# Fitting a nanobody to an acyltransferase

How does a protein grip a surface that mixes positive charge, nonpolar patches and proline-rich loops? Charges and backbone groups need partners to replace the water they lose, while nonpolar patches need a close fit. That is the problem a nanobody faces at this site on an acyltransferase from a Lentisphaerota bacterium.

Target sequence: MWLLRWMGAGMAWGQKARNLCVQHYVAARLGQKGRGLSIGEGVKLLGPRHIRVGNDVTMAPFVILRAMTAYPWTQPPQTFSPEIVIGDNCFINRFSEISCVRRVVIGANTMIAQNCLIADHNHGYEDPQLSVRAQPLTAEGEVHIGADSWIGANCTIAGNVRVGRHCVIAAHSVVIHDIPDYSVAAGSPAKIIRQYDPADGVWRKMV

Starting nanobody: EVQLVESGGGLVQAGGSLRLSCVASGIIIEDDFLAWYRQPPGNERDWVATILEDVTNSADSVKGRFTVSRDNAKNTLYLQMNSLEPEDTATYYCWDKENNIWGQGTLVTVSS

A model of the two together, with the target as the first chain:
């Protein structure tokens, strides 16, 4: 296997060819990947051995998947065993980030629009004698986003949160509480604004 | 064989400097949480410094004097130790958390 990490001083490769080689290298570092993986320009995988992706997943340019094995600012550093799982046929759009210290799961066929943040942890703040940065992360939660869902642009999903399957999260929402299956949620903090009623076969407006 | 090998220890006068190296073989350390620990004579092993990705941190007792770095092309972790004090006397170990491997250690003795 020839590695392109050492770009030879005399190599005449164009920018496009170098980008494709870097992206192939990035994909090869994943703990698991399926067929049909598409990785855009500038995608960064941090802790890639802890990231598993299914078939036909697309990561658009400048997506960041961060499986953090440590939080370096405490004394000593707090350590983790993170896991990011992305189901088949997911699309993660430009500039979105998954930041994981324990577990983040994205169900199959789910679209994450641009500029989203998905994080399974929060900063500790309760010791008033320490900078917030110097306090351990509260890392006992997980984030699960169900299959067949659409996460709108500029959303934050943070903490210990389950978004069910077939959900729509409106753009610019902050999701810090669970969202049941077959729901539309919006706002900061997000609230359920529509939910499917299987008895009547309709979507009902909520508050 | 998978191993970490420290080098660069020795005897140095207070105020002096040393650079420790930790060479990894059998594994690639580029994405790993890497740390330096030290064990003073007769004491427990203490955390010294860490590097993960581009972020470093060090224990308050060495902050500003010790710098951790990594050279991925050489698969090597470094500890630059400046303004050494007698209290820095210890056996220094590197650790790769992902593979849970320790080196065998290198002795640093700081004389006054």
């Amino acid at each position: 296997m020839w590695l392109l990490r050492w770009m030879g001083a005399g190599m005449a490769w164009g920018q496009k060819a170098r980008n494709l080689c870097v992206q192939h290298y990035v994909a090869a570092r994943l703990g698991q990947k399926g067929r049909g993986l598409s990785i855009g320009e500038g995608v960064k995988l941090l802790g890639p051995r802890h990231i598993r992706v299914g078939n036909d997943v697309t990561m658009a340019p400048f997506v960041i998947l961060r499986a953090m094995t440590a939080y370096p600012w405490t004394q000593p550093p707090q350590t983790f065993s993170p896991e990011i799982v992305i189901g088949d046929n997911c699309f993660i759009n430009r500039f979105s980030e998954i930041s994981c210290v324990r577990r983040v799961v994205i169900g199959a066929n789910t679209m994450i629009a641009q500029n989203c943040l998905i994080a399974d942890h929060n900063h500790g703040y309760e010791d008033p004698q320490l900078s917030v940065r110097a306090q351990p992360l509260t890392a006992e939660g997980e984030v699960h986003i169900g299959a067949d869902s659409w996460i709108g642009a500029n959303c934050t999903i943070a903490g210990n949160v389950r978004v069910g399957r077939h959900c729509v999260i409106a753009a610019h929402s902050v999701v810090i509480h669970d969202i049941p299956d077959y729901s539309v949620a919006a706002g900061s903090p997000a609230k359920i604004i529509r939910q499917y009623d299987p008895a009547d076969g309709v979507w009902r407006k909520m508050v | 064989e998978v191993q970490l090998v420290e080098s660069g220890g020795g005897l140095v006068q207070a105020g002096g400097s040393l650079r420790l190296s930790c060479v990894a073989s059998g594994i690639i350390i580029e994405d790993d949480f890497l740390a330096w620990y030290r064990q003073p004579p007769g004491n427990e092993r203490d955390w010294v410094a860490t590097i993960l990705e581009d972020v470093t941190n060090s224990a308050d007792s060495v902050k500003g004097r010790f710098t951790v770095s990594r050279d991925n092309a050489k698969n090597t972790l470094y500890l630059q130790m400046n303004s050494l004090e007698p209290e820095d006397t210890a056996t220094y170990y590197c650790w790769d958390k992902e593979n849970n491997i320790w080196g065998q250690g290198t002795l640093v003795t700081v004389s006054s």

Every structure and outcome here is computed rather than measured. Numbering runs sequentially along each chain, not by an antibody scheme, and the CDRs are the binder's variable loops. Each step makes replacements in the incumbent, the best design so far. The starting design has no reliable predicted pose.

## Step 1: CDR1 and CDR3

Is Ile28→Val + Glu98→Asp predicted to retain, exceed or fall short of the starting design's binding?

Result: It is predicted to exceed it, and becomes the incumbent.

A credible pose emerges. Asp98 in CDR3 rests against the target's Thr69 and hydrogen-bonds to it, while Val28 in CDR1 only grazes target Tyr25. The shorter acid may suit a nearby polar partner, but the replacements share the credit.

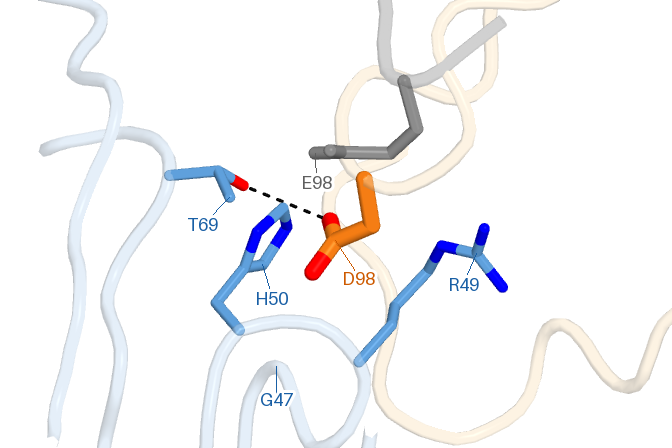
Glu98→Asp near the target's Arg49, His50 and Thr69, with the old side chain gray, the new one orange and target residues blue. Dashes in these pictures mark polar contacts in a single prediction; the discussion ignores those that don't recur across predictions.

## Step 2: CDR1 and CDR2

If Asp31→Glu + Asn57→Tyr were built, would we expect it to beat the incumbent?

Result: Probably not; it is predicted to fall far short.

No dependable pose remains. In the incumbent, Asp31 in CDR1 forms a salt bridge with target Arg29, and Asn57 in CDR2 hydrogen-bonds to the backbone of target Pro72 and Thr74. Glutamate keeps the charge, so the likelier culprit is a bulky ring replacing a compact amide.

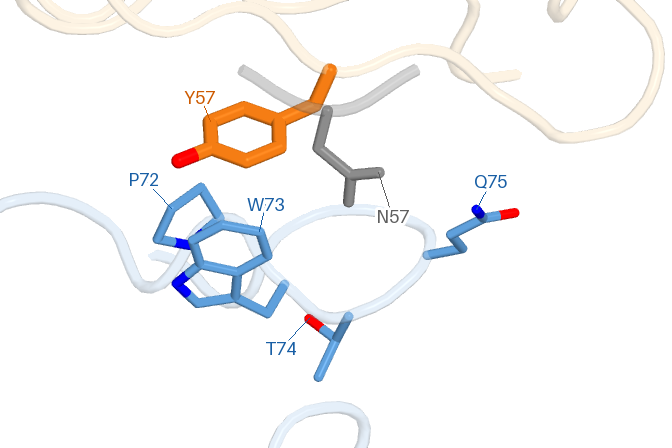
Asn57→Tyr beside the target's Pro72, Trp73, Thr74 and Gln75.

## Step 3: CDR1

Does Asp31→Leu + Phe33→Ile favour or disfavour predicted binding?

Result: It strongly disfavours it, and the incumbent stays.

Again the pose becomes uncertain. Leucine cannot reproduce Asp31's salt bridge with target Arg29, and branched isoleucine lacks the flat ring that Phe33 lays against target Ala70 and Pro77. Either loss could be responsible.

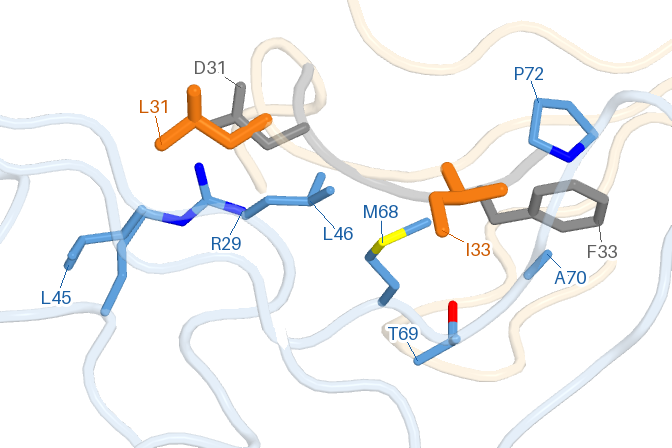
Asp31→Leu + Phe33→Ile, with target residues including Arg29, Leu46, Ala70 and Pro72.

## Step 4: CDR1 and CDR2

Does Phe33→Tyr + Asn57→Tyr gain or lose predicted affinity?

Result: It loses a great deal, and is set aside.

The variant cannot be placed with confidence. Tyr33 preserves the ring that meets target Ala70 and Pro77, whereas Tyr57 removes the amide that binds the target's backbone. Since step 2 also contains Tyr57, suspicion falls there, though neither step isolates it.

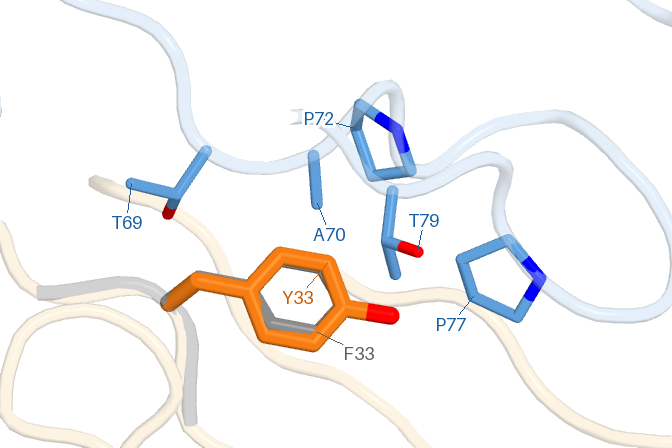
Phe33→Tyr, laid onto the earlier design's pose, near the target's Ala70, Pro77 and Thr79.

## Step 5: CDR2 and CDR3

How does Thr56→Asp + Asp98→Tyr compare with the incumbent in modelled binding?

Result: It roughly retains it, so the incumbent stands.

Position 56 in CDR2 makes no lasting contact either way. Tyr98 gives up the hydrogen bond to target Thr69 and leans on target Arg49 and His50 instead. Elsewhere, binder Leu52, Asp60 and Lys97 pick up target Ala70, Gln75 and Ser81, respectively. Gains and losses appear to balance.

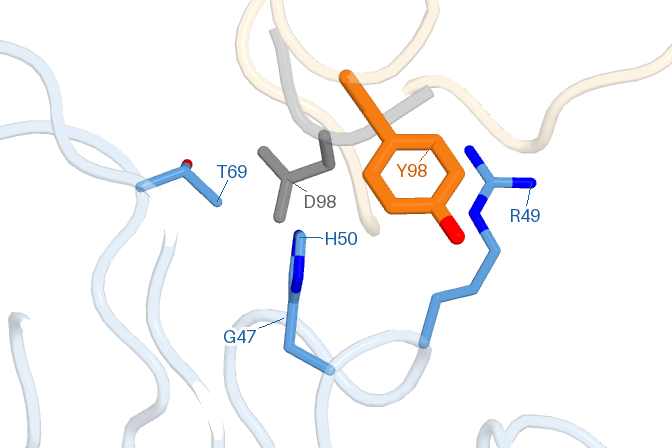
Asp98→Tyr among the target's Gly47, Arg49, His50 and Thr69.

## Step 6: CDR2

Would Leu52→Tyr be expected to outbind the incumbent?

Result: Most likely, yes, and it is carried forward.

Leu52 packs only against target Leu46. Tyrosine keeps that contact, extends to target Met68 and Ala70, and hydrogen-bonds to the backbone of target Thr69. Binder Phe33 also reaches target Thr79, and Lys97 bonds to target Ser81. This lone replacement earns the credit, probably because a ring with a hydroxyl serves both nonpolar surface and polar backbone.

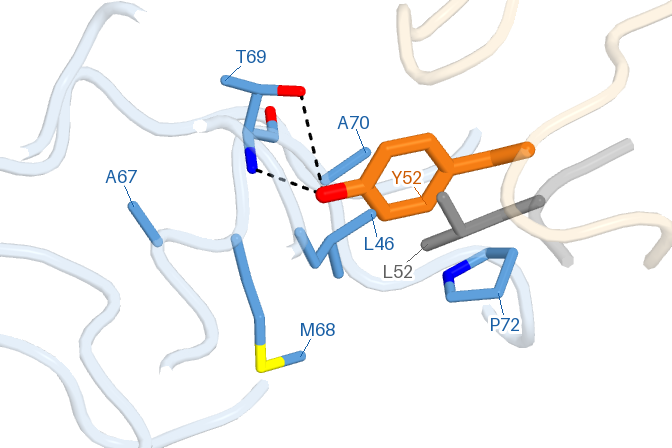
Leu52→Tyr beside the target's Leu46, Met68, Thr69 and Ala70.

## Step 7: CDR1 and CDR2

Is Phe33→Trp + Asn57→Arg computed to favour or disfavour binding?

Result: It is computed to disfavour it heavily, and is dropped.

No convincing pose survives. Tryptophan may be too large for Phe33's place against target Ala70, Pro77 and Thr79. Long, charged arginine may be unable to mimic Asn57's bonds to the target's backbone. We cannot separate these explanations.

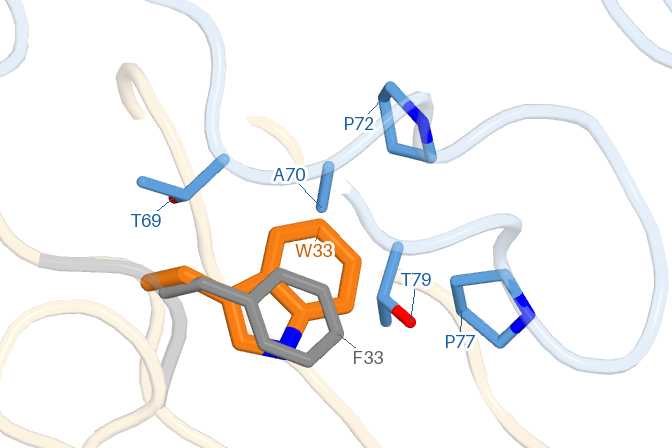
Phe33→Trp near the target's Ala70, Pro72, Pro77 and Thr79.

## Step 8: CDR2

Does predicted affinity rise or fall with Tyr52→Leu + Ser58→Leu?

Result: It falls sharply, and the incumbent remains.

Leu52 merely brushes target Leu46, Ala70 and Pro72, with no bond to target Thr69, and binder Lys97 lets go of target Ser81. Leu58 keeps serine's hydrogen bond to target Gln75, which uses the binder's backbone. Undoing step 6 plausibly explains much of the decline.

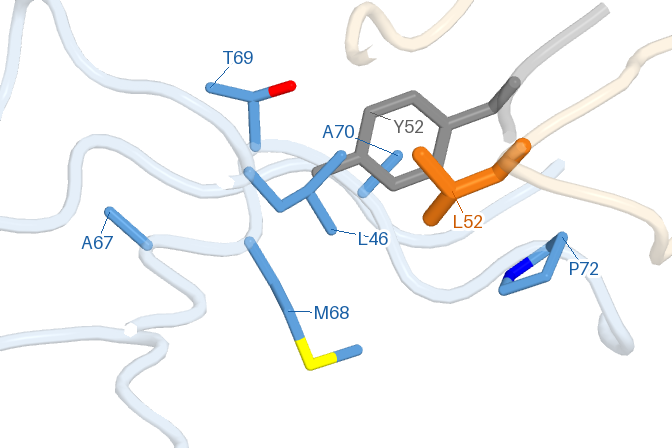
Tyr52→Leu with the target's Leu46, Thr69, Ala70 and Pro72.

## Step 9: CDR1 and CDR2

Should Ile27→Thr + Glu53→Asp match, exceed or trail the incumbent's predicted binding?

Result: It exceeds it, and both replacements are kept.

Ile27 in CDR1 has no steady partner, and Thr27 only skims target Arg49. Asp53 in CDR2 preserves glutamate's packing on target Leu46 and salt bridge with target Arg66. A shorter acid might pay less for being held still, but the contacts do not explain the gain.

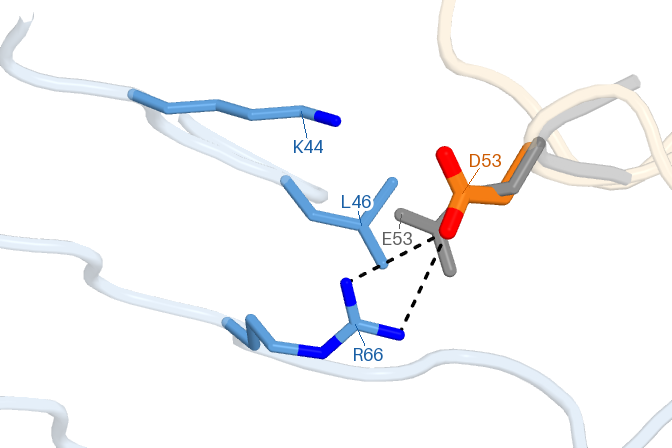
Glu53→Asp near the target's Lys44, Leu46 and Arg66.

## Step 10: CDR1 and CDR2

Once built, would Phe33→Tyr + Ser58→Asp be expected to beat the incumbent?

Result: Probably not; they are predicted to be about even, so nothing changes.

Tyr33 covers target Ala70, Pro77 and Thr79 as phenylalanine does, and Asp58 keeps the backbone bond to target Gln75. Binder Asp31 and Tyr52 add packing on target Pro48 and Met68, respectively, without evident benefit. Tolerance of Tyr33 here strengthens the case against Tyr57 in step 4.

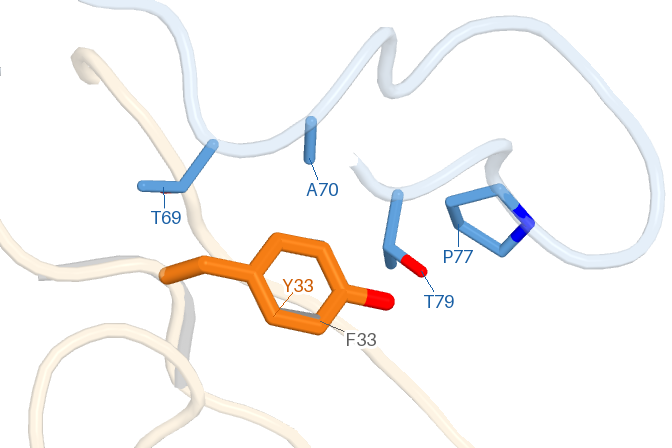
Phe33→Tyr beside the target's Thr69, Ala70, Pro77 and Thr79.

## Step 11: CDR1 and CDR3

Does Asp31→Glu + Asn99→Arg help or hinder modelled binding?

Result: It hinders it, and the incumbent holds.

Glu31 maintains the salt bridge with target Arg29. In CDR3, Asn99 lightly touches target Arg49, but Arg99 presses against it, bringing positive charges together, and binder Asp98 loses its packing there. Repulsion is the natural inference, although Glu31 may contribute.

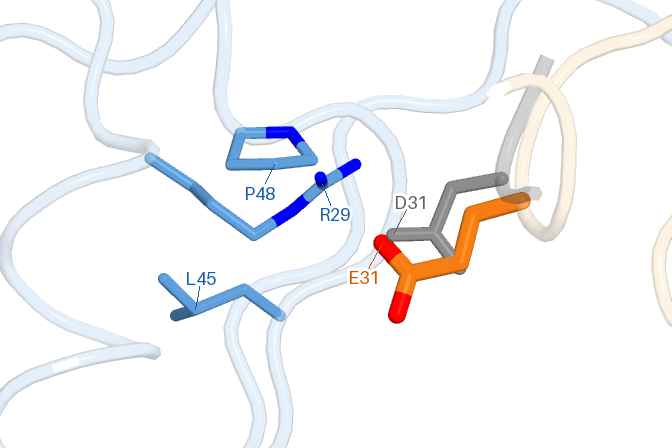
Asp31→Glu near the target's Arg29, Leu45 and Pro48.

## Step 12: CDR2 and CDR3

Is Tyr52→Leu + Lys97→Gly predicted to gain or lose affinity?

Result: It is predicted to lose affinity, and is not kept.

Leu52 still packs on target Leu46 and Ala70, but cannot make tyrosine's hydrogen bonds to target Thr69. Glycine in CDR3 forfeits Lys97's bonds to target Ser81 and the backbone of target Phe80. Binder Asp31 takes over target Leu46 from Asp53, which gains a salt bridge with target Lys44, apparently too little compensation.

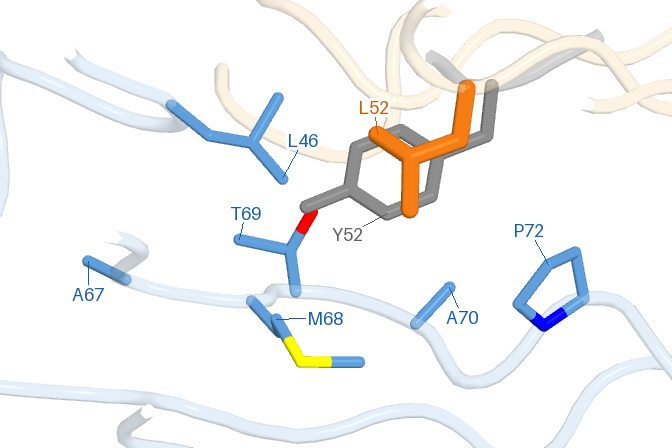
Tyr52→Leu near the target's Leu46, Met68, Thr69 and Ala70.

## Step 13: CDR1 and CDR2

Where does Leu34→Ile + Ser58→Asp stand against the incumbent in predicted binding?

Result: It exceeds it, and becomes the new incumbent.

Position 34 in CDR1 has no steady target contact before or after, and position 58 keeps its backbone bond to target Gln75. The changes lie elsewhere. Binder Asp31 gains a backbone-to-backbone bond with target Gly47 and packs on target Pro48, while Asp98 shifts its packing from target Arg49 to His50. Binder Phe33 and Thr50 release target Thr79 and Pro77, respectively. Ile34 may reseat CDR1 indirectly, but it is never tested alone.

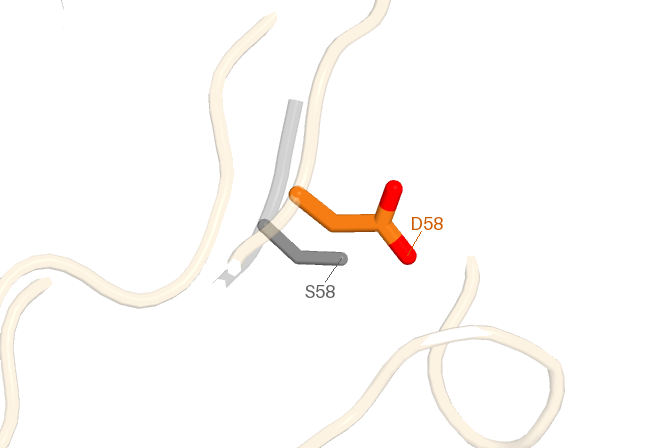
Ser58→Asp, with no target residue close enough to be drawn.

## Step 14: CDR2

Would we expect Asn57→Ser + Asp58→His to bind better than the incumbent?

Result: Probably not; predicted binding is about level, and the incumbent stays.

Ser57 keeps the bond to the backbone of target Pro72 but loses that to target Thr74. His58 still bonds through its backbone to target Gln75, which binder Asp60 now also engages. Binder Asp31 adds packing on target Arg29, while Tyr52 leaves target Pro72. Position 57 seems to accept another small polar residue.

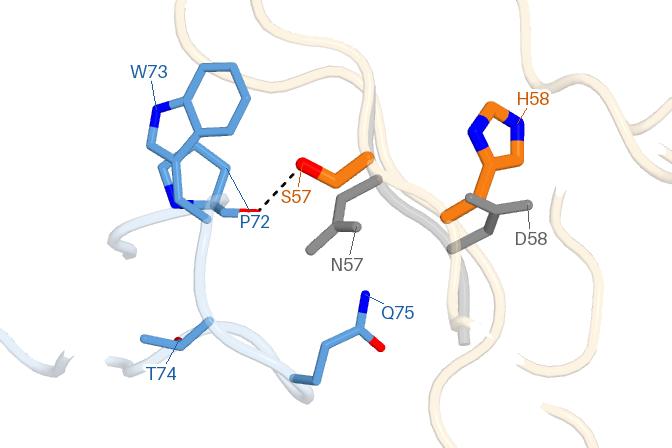
Asn57→Ser + Asp58→His beside the target's Pro72, Trp73, Thr74 and Gln75.

## Step 15: CDR2 and CDR3

Do the predictions favour or disfavour Tyr52→Leu + Lys97→His?

Result: They strongly disfavour it, leaving the incumbent in place.

Of tyrosine's contacts, Leu52 retains only target Ala70. His97 still packs on target Thr79 but drops the bonds to target Phe80 and Ser81, perhaps lacking lysine's reach. Binder Asp31, Asp98 and Asn99 also lose contacts with target Gly47, His50 and Arg49, respectively. New contacts along the target's Gln75 to Thr79 stretch seem insufficient to compensate.

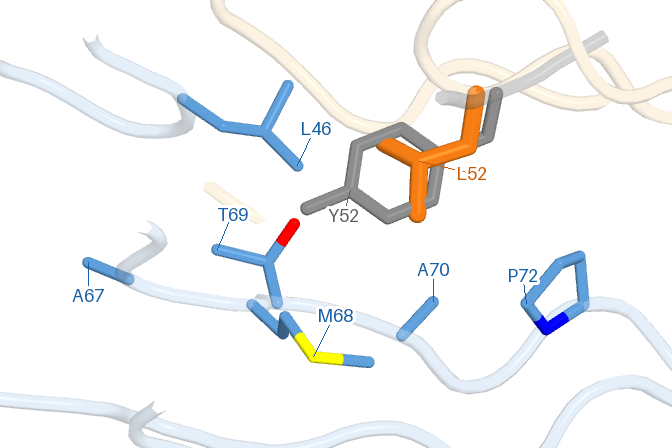
Tyr52→Leu alongside the target's Leu46, Thr69, Ala70 and Pro72.

## What this target wants from a binder

The best design comes from step 13, with a confident modelled interface and predicted binding far better than the start's. It carries Ile27→Thr + Ile28→Val + Leu34→Ile + Leu52→Tyr + Glu53→Asp + Ser58→Asp + Glu98→Asp.

Final nanobody: EVQLVESGGGLVQAGGSLRLSCVASGTVIEDDFIAWYRQPPGNERDWVATIYDDVTNDADSVKGRFTVSRDNAKNTLYLQMNSLEPEDTATYYCWDKDNNIWGQGTLVTVSS

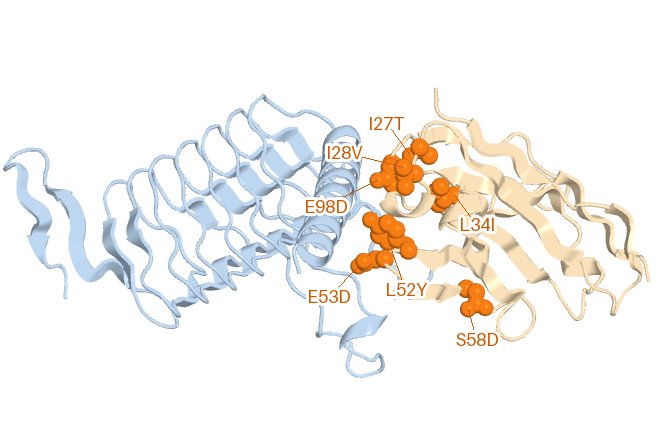
The whole final complex, with the target pale blue, the binder pale orange and side chains that differ from the start as orange spheres.

The predictions most clearly favour tyrosine at binder position 52, packing on target Leu46, Ala70 and Pro72 while bonding to Thr69. They also favour acids at 31 and 53 facing target Arg29 and Arg66, phenylalanine or tyrosine at 33, a small polar residue at 57, and lysine at 97 reaching target Phe80 and Ser81.

Binder Asp98 and Asn99 supply hydrogen bonds around target Arg49, His50 and Thr69, though Tyr98 is tolerated in step 5. Position 58 works through its backbone and admits several side chains. Framework Trp47, with Val55 and Trp95, adds packing along the target's proline-rich loop, but these three go untested.

On evidence from paired replacements, the predictions counsel against bulk at 57, leucine at 31, isoleucine or tryptophan at 33, glycine or histidine at 97, and positive charge at 99. Above all, they disfavour giving up Tyr52.